# Designing a minibinder against a membrane protein from Mycobacterium haemophilum

Target sequence: MNWTTVAGSLATCVMTIAATPAAPLPSAHAKNGDTHVTGEGLEQTLDCNDSTLMVDGTANIVTAKGTCWAVTLMGSSNTVIADTVINDITVYGWDQTVFFHNGEPFIKDRGRELGMVNRLQRVPG

Starting binder: MRWVRITAKNEEEFLRYMKFFANLPPELRASLALQINIYEDDDGNEHFELYVPEFLKEEVLKVQ

The two are predicted to dock like this:
């Protein structure tokens, strides 16, 4: 059994962890860790809350509100629609899409280096 | 289908394993569910794990 089965079972609890009041970021001095979405065919809307959004699996669709420090896709056919991405967008695998409205992230399409097709672009918004 | 984990020692080796999938016909590649886990351990070392169907393991490991 692959890892996506476990993460898919937990999809409903993923984004509420970022809302924990006991861990608000002190004034820009704390790191914001990762927000993970792992599954097959999941559809989620979440607040990135200055974290790195990590999407693993197949055919997941994630709408990321707020600001993502970074977006990393690992797998195939995943789609991320993000409001703002700051540092980088890194994609492994194929048939993956990241649309973002704001930010000047560094784009690392590691699938393209192997002849795989991904679509990573800024869109109006 | 049974899945097995392949662990690459670094990103270069991981991308070499990924060439197997890059060389598949696009239609066949689209039918495969690729599972990847990339993380950094407490010592700062990156780990690259690829989960493939068991019957493809040896072909993936052979890629130059």
């Amino acid at each position: 059994m692959n890892w996506t089965t476990v993460a898919g079972s937990l999809a409903t609890c993923v984004m509420t962890i970022a809302a924990t009041p006991a861990a608000p970021l002190p004034s820009a001095h704390a790191k914001n860790g990762d927000t993970h979405v792992t599954g097959e065919g999941l559809e989620q809307t979440l607040d990135c809350n200055d974290s790195t959004l990590m999407v693993d699996g197949t055919a997941n669709i994630v709408t990321a509100k707020g600001t993502c420090w970074a977006v990393t896709l690992m797998g195939s056919s995943n789609t991320v629609i993000a409001d703002t991405v700051i540092n980088d967008i890194t994609v492994y695998g194929w048939d993956q899409t990241v649309f973002f409205h704001n930010g000047e992230p560094f784009i690392k399409d590691r699938g393209r280096e192997l002849g795989m097709v991904n679509r990573l672009q800024r869109v109006p918004g | 289908m049974r899945w097995v984990r392949i662990t690459a020692k670094n990103e270069e080796e991981f991308l070499r394993y990924m060439k197997f999938f890059a060389n598949l016909p696009p239609e066949l590649r689209a039918s495969l569910a690729l599972q990847i886990n990339i993380y950094e351990d407490d010592d700062g070392n990156e780990h690259f794990e690829l989960y493939v169907p068991e019957f493809l393991k040896e072909e993936v490991l052979k890629v130059q």

All structures and binding effects described here are computed, not measured.

## 1. Leu32Ser and Gln35Tyr

The binder's Leu32 lies in helix 2 and Gln35 in strand 2. Neither has known contacts, since the starting design has no reliable placement on the target. Following these mutations, the target is predicted to be bound worse than by the starting design. The variant is equally hard to place, leaving no structural explanation.

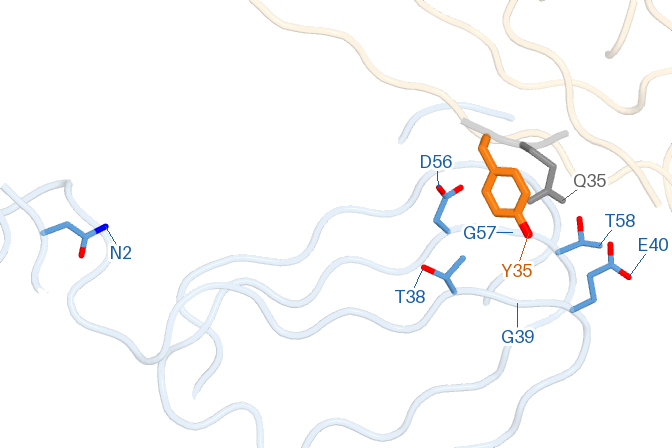
Gln35Tyr near target Thr38, Asp56 and Thr58, with the old side chain gray, the new one orange and target residues blue. The close-ups each come from a single predicted structure, whose polar contacts are dashed; some don't hold up in repeat predictions, and the text doesn't count them.

## 2. Glu11Phe and Tyr51Phe

These mutations remove a charge from helix 1 and a hydroxyl from strand 3. The variant's predicted affinity comes out behind that of the starting design, still the current lead. Neither model settles on the target, so the cause is unclear.

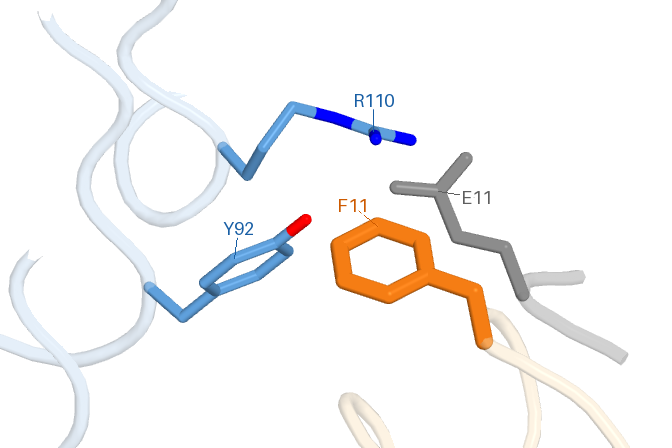
Glu11Phe with target Tyr92 and Arg110.

## 3. Ala22Asn

Ala22, in helix 1, has no established contacts. Its replacement gives a better binder by prediction, and this becomes the current lead. A defined complex emerges, with Asn22 resting against target Trp94 and Met116 and hydrogen bonding to the backbone of Gly115. The amide probably supplies an anchor that a methyl group cannot.

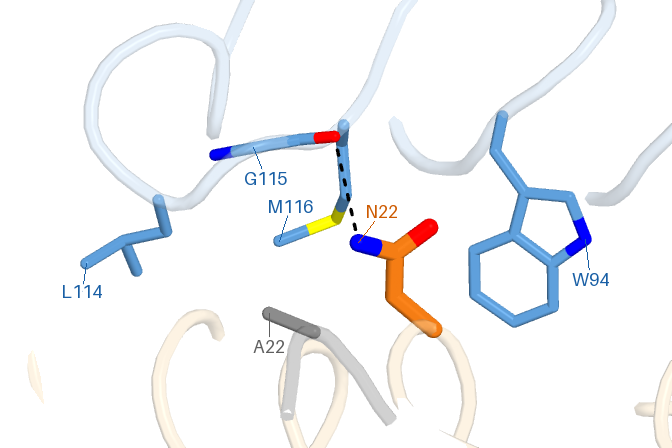
Ala22Asn with target Trp94, Gly115 and Met116.

## 4. Arg29Tyr and Glu40Met

Arg29, in helix 2, lies against target Trp94 and forms a salt bridge with Asp95, while Glu40, in strand 2, grazes target His29. The variant's affinity is estimated to be far lower than the current lead's. The binding mode is lost, perhaps because a flexible cation suits that tryptophan better than tyrosine does, though either mutation could be responsible.

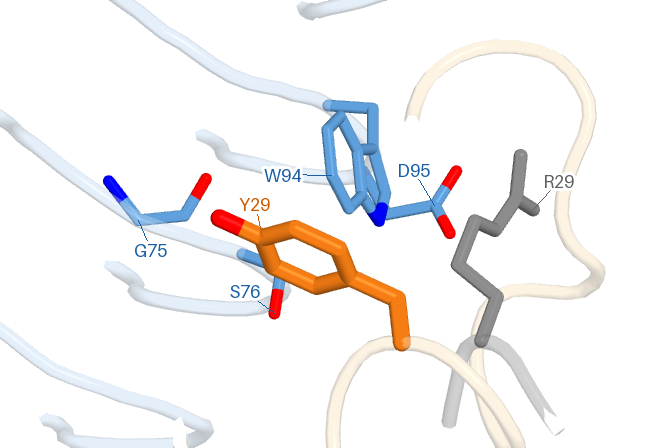
Arg29Tyr, overlaid on the earlier pose, with target Trp94 and Asp95.

## 5. Arg29Met and Ile36Glu

Arg29 changes again, together with Ile36, which meets target Met74 from strand 2. Following these mutations, the target is expected to be bound far worse than by the current lead. No dependable complex remains. Removing the cation and setting a carboxylate against nonpolar methionine are both plausible costs.

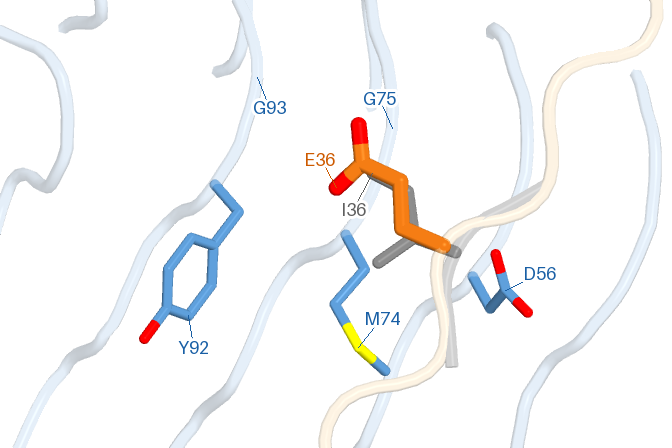
Ile36Glu, overlaid on the earlier pose, with target Asp56, Met74 and Tyr92.

## 6. Glu11Tyr and Leu15Phe

In helix 1, Glu11 lies against and hydrogen bonds to target Tyr92 and forms a salt bridge with Arg110. Leu15 contacts target Tyr92, Arg110 and Gly111. Set against the current lead, the computed affinity comes out behind. The pose becomes uncertain, possibly because tyrosine cannot replace the salt bridge or phenylalanine crowds the site.

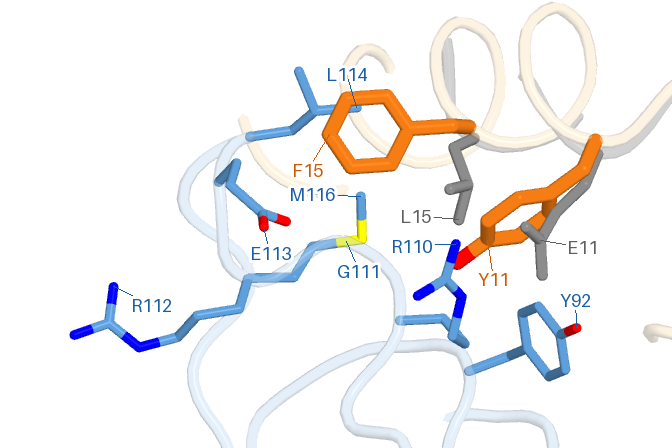
Glu11Tyr and Leu15Phe, overlaid on the earlier pose, with target Tyr92, Arg110 and Gly111.

## 7. Leu32His and Glu40Gln

Leu32 only brushes target Thr58, as Glu40 does His29. The predicted result is a worse binder than the current lead, with no settled position on the target. Such marginal contacts do not explain the decline.

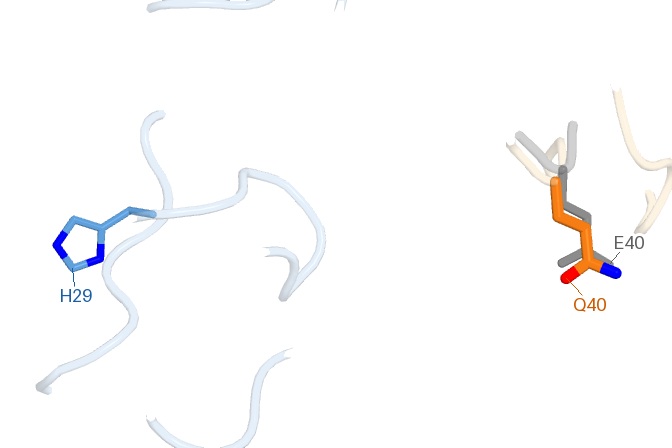
Glu40Gln with target His29.

## 8. Lys19Arg

Lys19, in helix 1, rests against target Leu114. The variant's affinity is estimated to be far lower than the current lead's. Although the charge is conserved, the binding mode disappears. The broad guanidinium group may fit poorly where lysine's slender chain lies, but the contacts do not account for so large an effect.

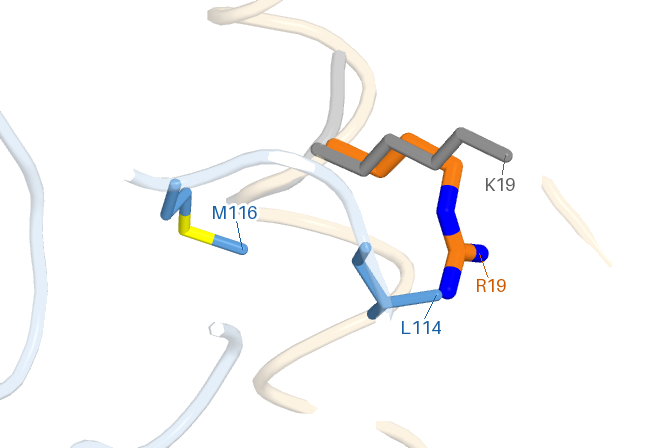
Lys19Arg, overlaid on the earlier pose, with target Leu114 and Met116.

## 9. Met18Leu and Ile36Leu

Met18, in helix 1, contacts target Trp94 and Met116, and Ile36 contacts target Met74. Following these mutations, the target is predicted to be bound far better, and the variant becomes the current lead. Leu18 keeps both partners and adds target Tyr92. Leu36 keeps Met74 and gains a backbone hydrogen bond to target Asp56. Leucine's shape probably fits this nonpolar surface more closely, though the mutations cannot be credited separately.

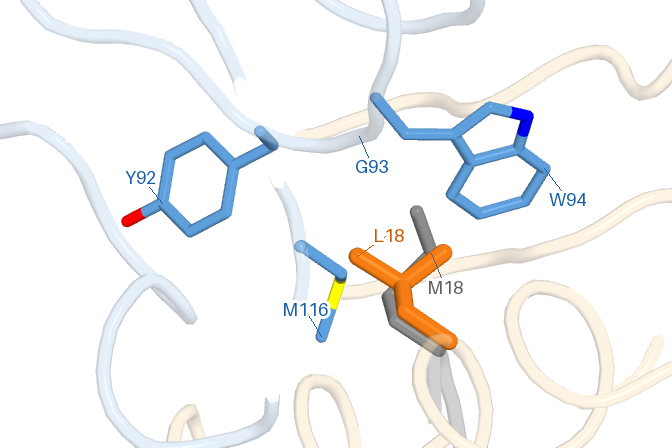
Met18Leu with target Tyr92, Trp94 and Met116.

## 10. Leu15Tyr and Asn22Arg

Leu15 sits against target Tyr92 and Arg110, while Asn22 bonds to the target's Gly115 backbone beside Trp94 and Met116. The predicted affinity comes out far behind the current lead's. The model no longer docks reliably, and either larger side chain may hold helix 1 away from the surface.

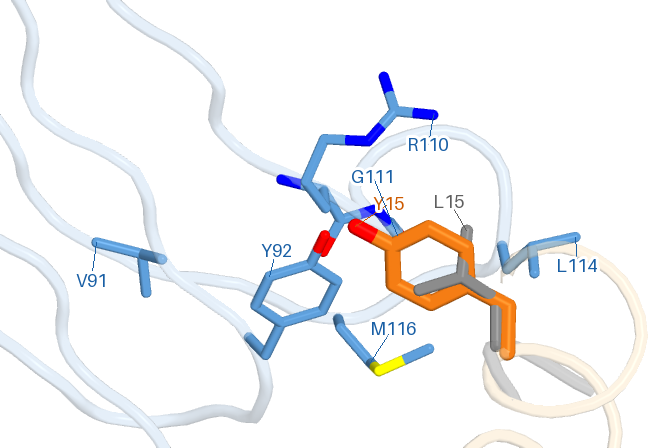
Leu15Tyr, overlaid on the earlier pose, with target Tyr92 and Arg110.

## 11. Glu11Gln and Lys19Arg

Glu11 engages target Tyr92 and Arg110, and Lys19 lies on target Leu114. The pair of mutations gives a far worse binder than the current lead in the prediction, without a defined pose. Glutamine cannot form the salt bridge, but Lys19Arg is damaging alone, so the cost of neutralizing Glu11 remains unknown.

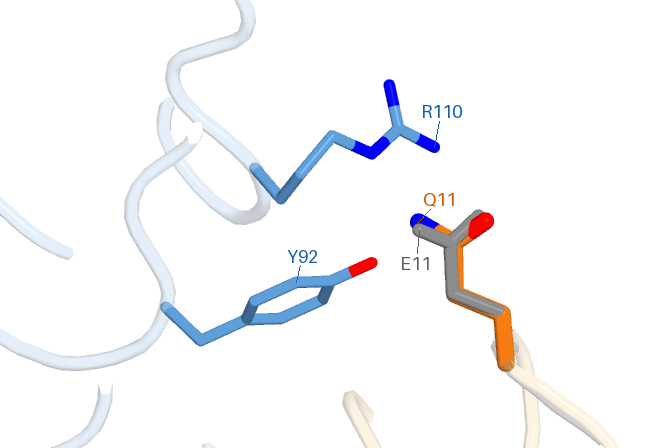
Glu11Gln, overlaid on the earlier pose, with target Tyr92 and Arg110.

## 12. Leu36Tyr and Asp42Ser

Leu36 touches target Met74 and bonds through its backbone to Asp56. The binder's Asp42, in a loop, has no lasting target contact. The variant's affinity is estimated to be far lower than the current lead's. Tyr36 reaches target Met74, Gly75 and Tyr92 but loses the hydrogen bond, while Ser42 stays unengaged. The ring may push strand 2 out of position: touching more residues need not mean fitting better.

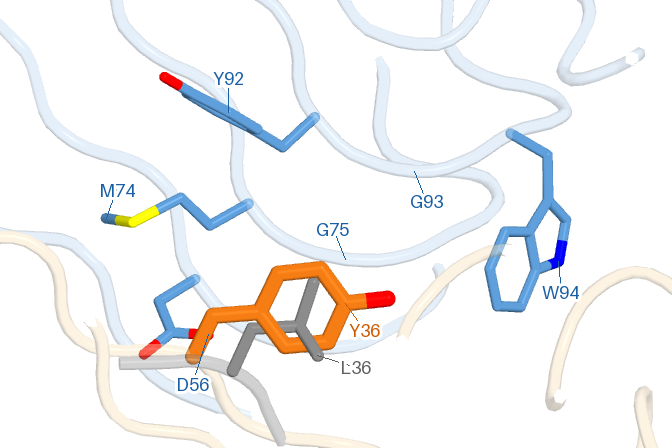
Leu36Tyr with target Asp56, Met74, Gly75 and Tyr92.

## 13. Phe14Trp and Ala33Arg

Phe14, in helix 1, leans on target Tyr92, and Ala33, in a loop, skims target Glu40 and Thr58. Following these mutations, the target is expected to be bound far worse than by the current lead. The placement becomes unreliable. Arginine might seem suited to the nearby glutamate, but added bulk at either position could obstruct docking.

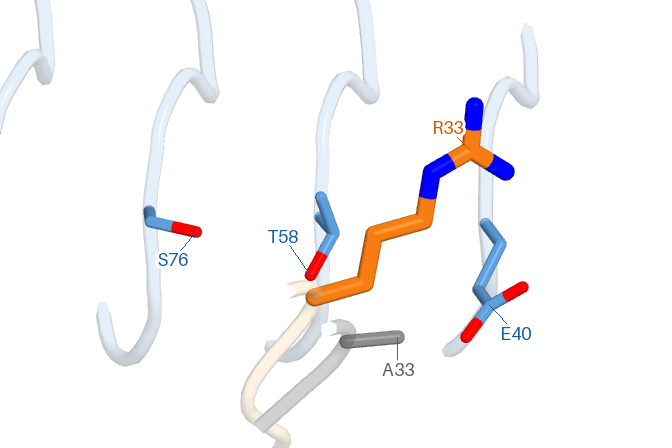
Ala33Arg with target Glu40, Thr58 and Ser76.

## 14. Ala33Gly

Ala33, with its faint contacts to target Glu40 and Thr58, now loses its methyl group. The computed affinity comes out ahead, making this the current lead. Gly33 grazes the same residues, but the binder shifts. Its Phe21 loses close contact with target Trp94, Asn22 its bond to Gly115, and Arg29 its salt bridge to Asp95. The contacts do not explain the gain, though glycine may relieve strain in the loop.

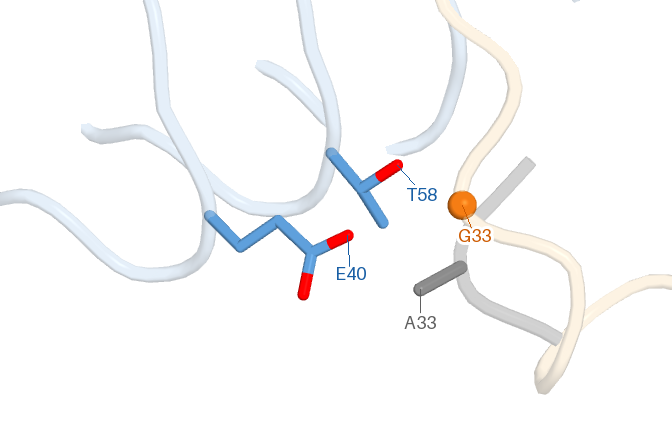
Ala33Gly with target Glu40 and Thr58.

## 15. Phe21Leu and Gln35Arg

Phe21, in helix 1, now only brushes target Trp94, and Gln35 lightly touches target Thr38 and Asp56. The prediction is a better binder, which becomes the current lead. Leu21 settles against Trp94, while Arg35 has no persistent partner. The binder shifts again, restoring Asn22's hydrogen bond and bringing its Leu34 against target Gly75 and Trp94. The smaller leucine may allow a closer approach, although its effect is not isolated.

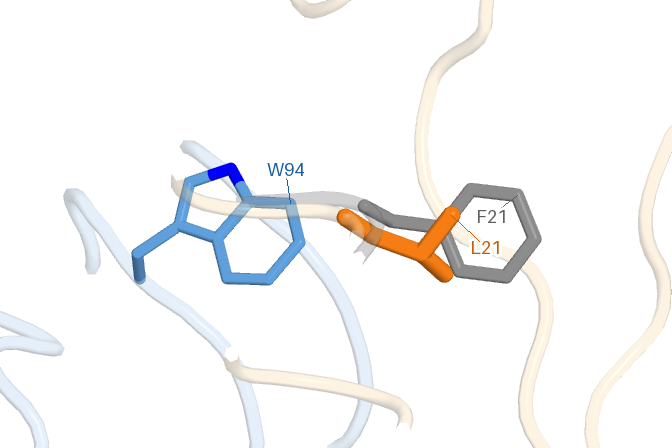
Phe21Leu with target Trp94.

## 16. Glu11Trp

Glu11 still holds target Tyr92 by a hydrogen bond and Arg110 by a salt bridge. The variant's affinity is estimated to be far lower than the current lead's, and its pose is undefined. This single mutation suggests that a large ring cannot stand in for the carboxylate, whether through lost charge or added bulk.

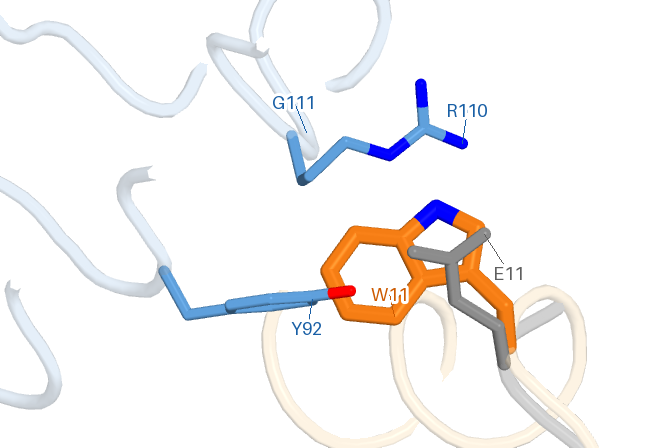
Glu11Trp, overlaid on the earlier pose, with target Tyr92 and Arg110.

## 17. Glu11Tyr and Glu40Ser

Glu11 has the same partners, and the binder's Glu40 now hydrogen bonds to target His29. Following these mutations, the target is predicted to be bound far worse than by the current lead. No clear complex forms. The result fits a need for glutamate at position 11, though losing the His29 bond may contribute.

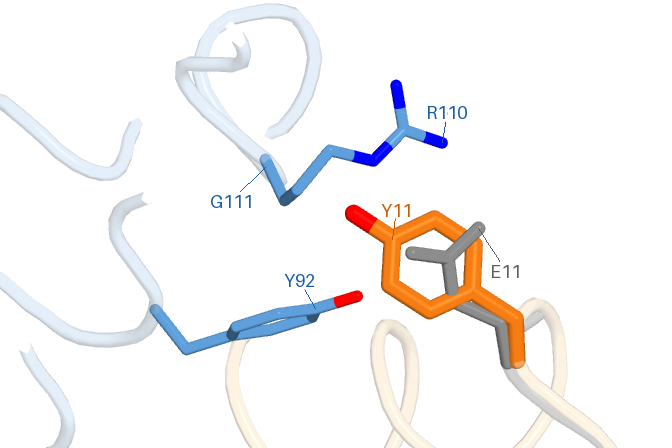
Glu11Tyr, overlaid on the earlier pose, with target Tyr92 and Arg110.

## 18. Arg16Gln and Leu18Phe

In helix 1, Arg16 skims target Leu114, while Leu18 nestles against target Tyr92 and Met116. The modelled affinity comes out far behind the current lead's. The binding mode is lost, plausibly because phenylalanine overfills leucine's space, although Arg16Gln cannot be excluded.

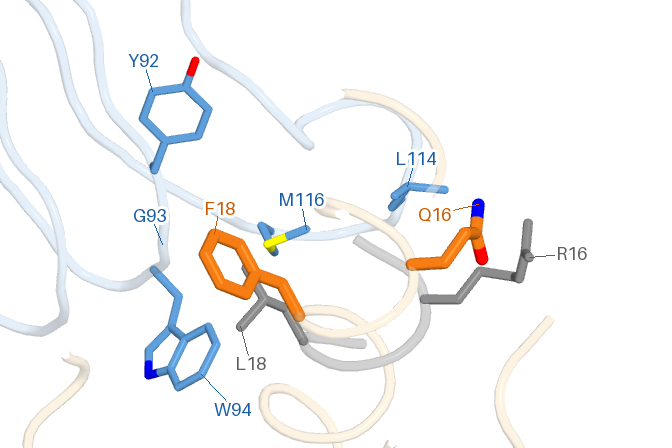
Leu18Phe and Arg16Gln with target Tyr92, Trp94, Leu114 and Met116.

## 19. Arg29Lys and Ile38Lys

Arg29 lies against target Trp94, and Ile38, in strand 2, against target Met74 and Tyr92. These mutations give a better predicted binder and a new current lead. Lys29 retains Trp94, while Lys38 keeps only Met74. As the binder shifts, its Phe14 gains target Met74, Leu18 regains Trp94, and Leu36 recovers its backbone bond to Asp56. The benefit may come from this reseating, which cannot be assigned to either lysine.

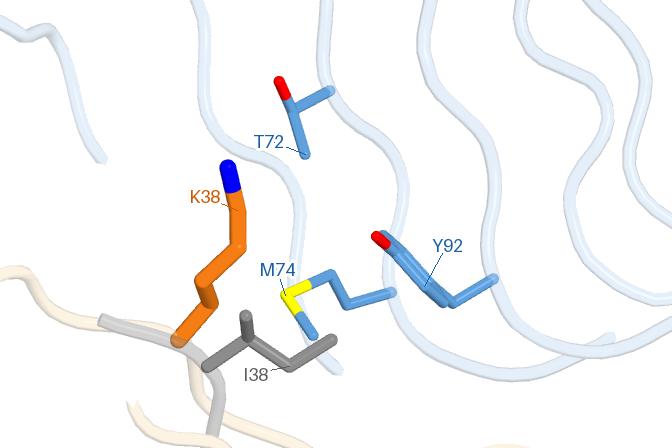
Ile38Lys with target Thr72, Met74 and Tyr92.

## What the target asks of a binder

Variant 19 is the best design overall, predicted to bind far better than the start and with a confidently modelled interface. It carries Met18Leu, Phe21Leu, Ala22Asn, Arg29Lys, Ala33Gly, Gln35Arg, Ile36Leu and Ile38Lys.

Final binder: MRWVRITAKNEEEFLRYLKFLNNLPPELKASLGLRLNKYEDDDGNEHFELYVPEFLKEEVLKVQ

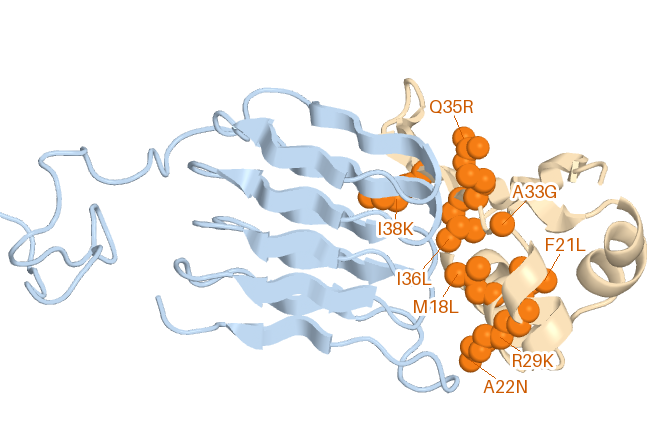
The final complex, with the target pale blue, the binder pale orange and side chains that differ from the start as orange spheres.

The predictions favor covering the target's Met74, Tyr92, Trp94 and Met116 with nonpolar side chains, mostly of moderate size. The binder supplies leucines at 15, 18, 21, 32, 34 and 36, with Phe14 and Phe48 against Tyr92. Its lysines at 19, 29 and 38 lie against target Leu114, Trp94 and Met74, respectively.

Polar contacts border this patch. The predictions favor glutamate at binder position 11 for target Tyr92 and Arg110, and asparagine at 22 for the Gly115 backbone. In the final model, the backbones of binder Leu34 and Leu36 bond to target Thr58 and Asp56, Arg35 forms a salt bridge with Asp56, and glycine occupies loop position 33.

The predictions most clearly disfavor tryptophan at 11 and arginine at 19, each tested alone. Paired mutations also caution against other replacements for Glu11, larger rings at 14, aromatics at 15, 18 or 36, arginine at 22 or 33, an acid at 36, and uncharged residues at 29.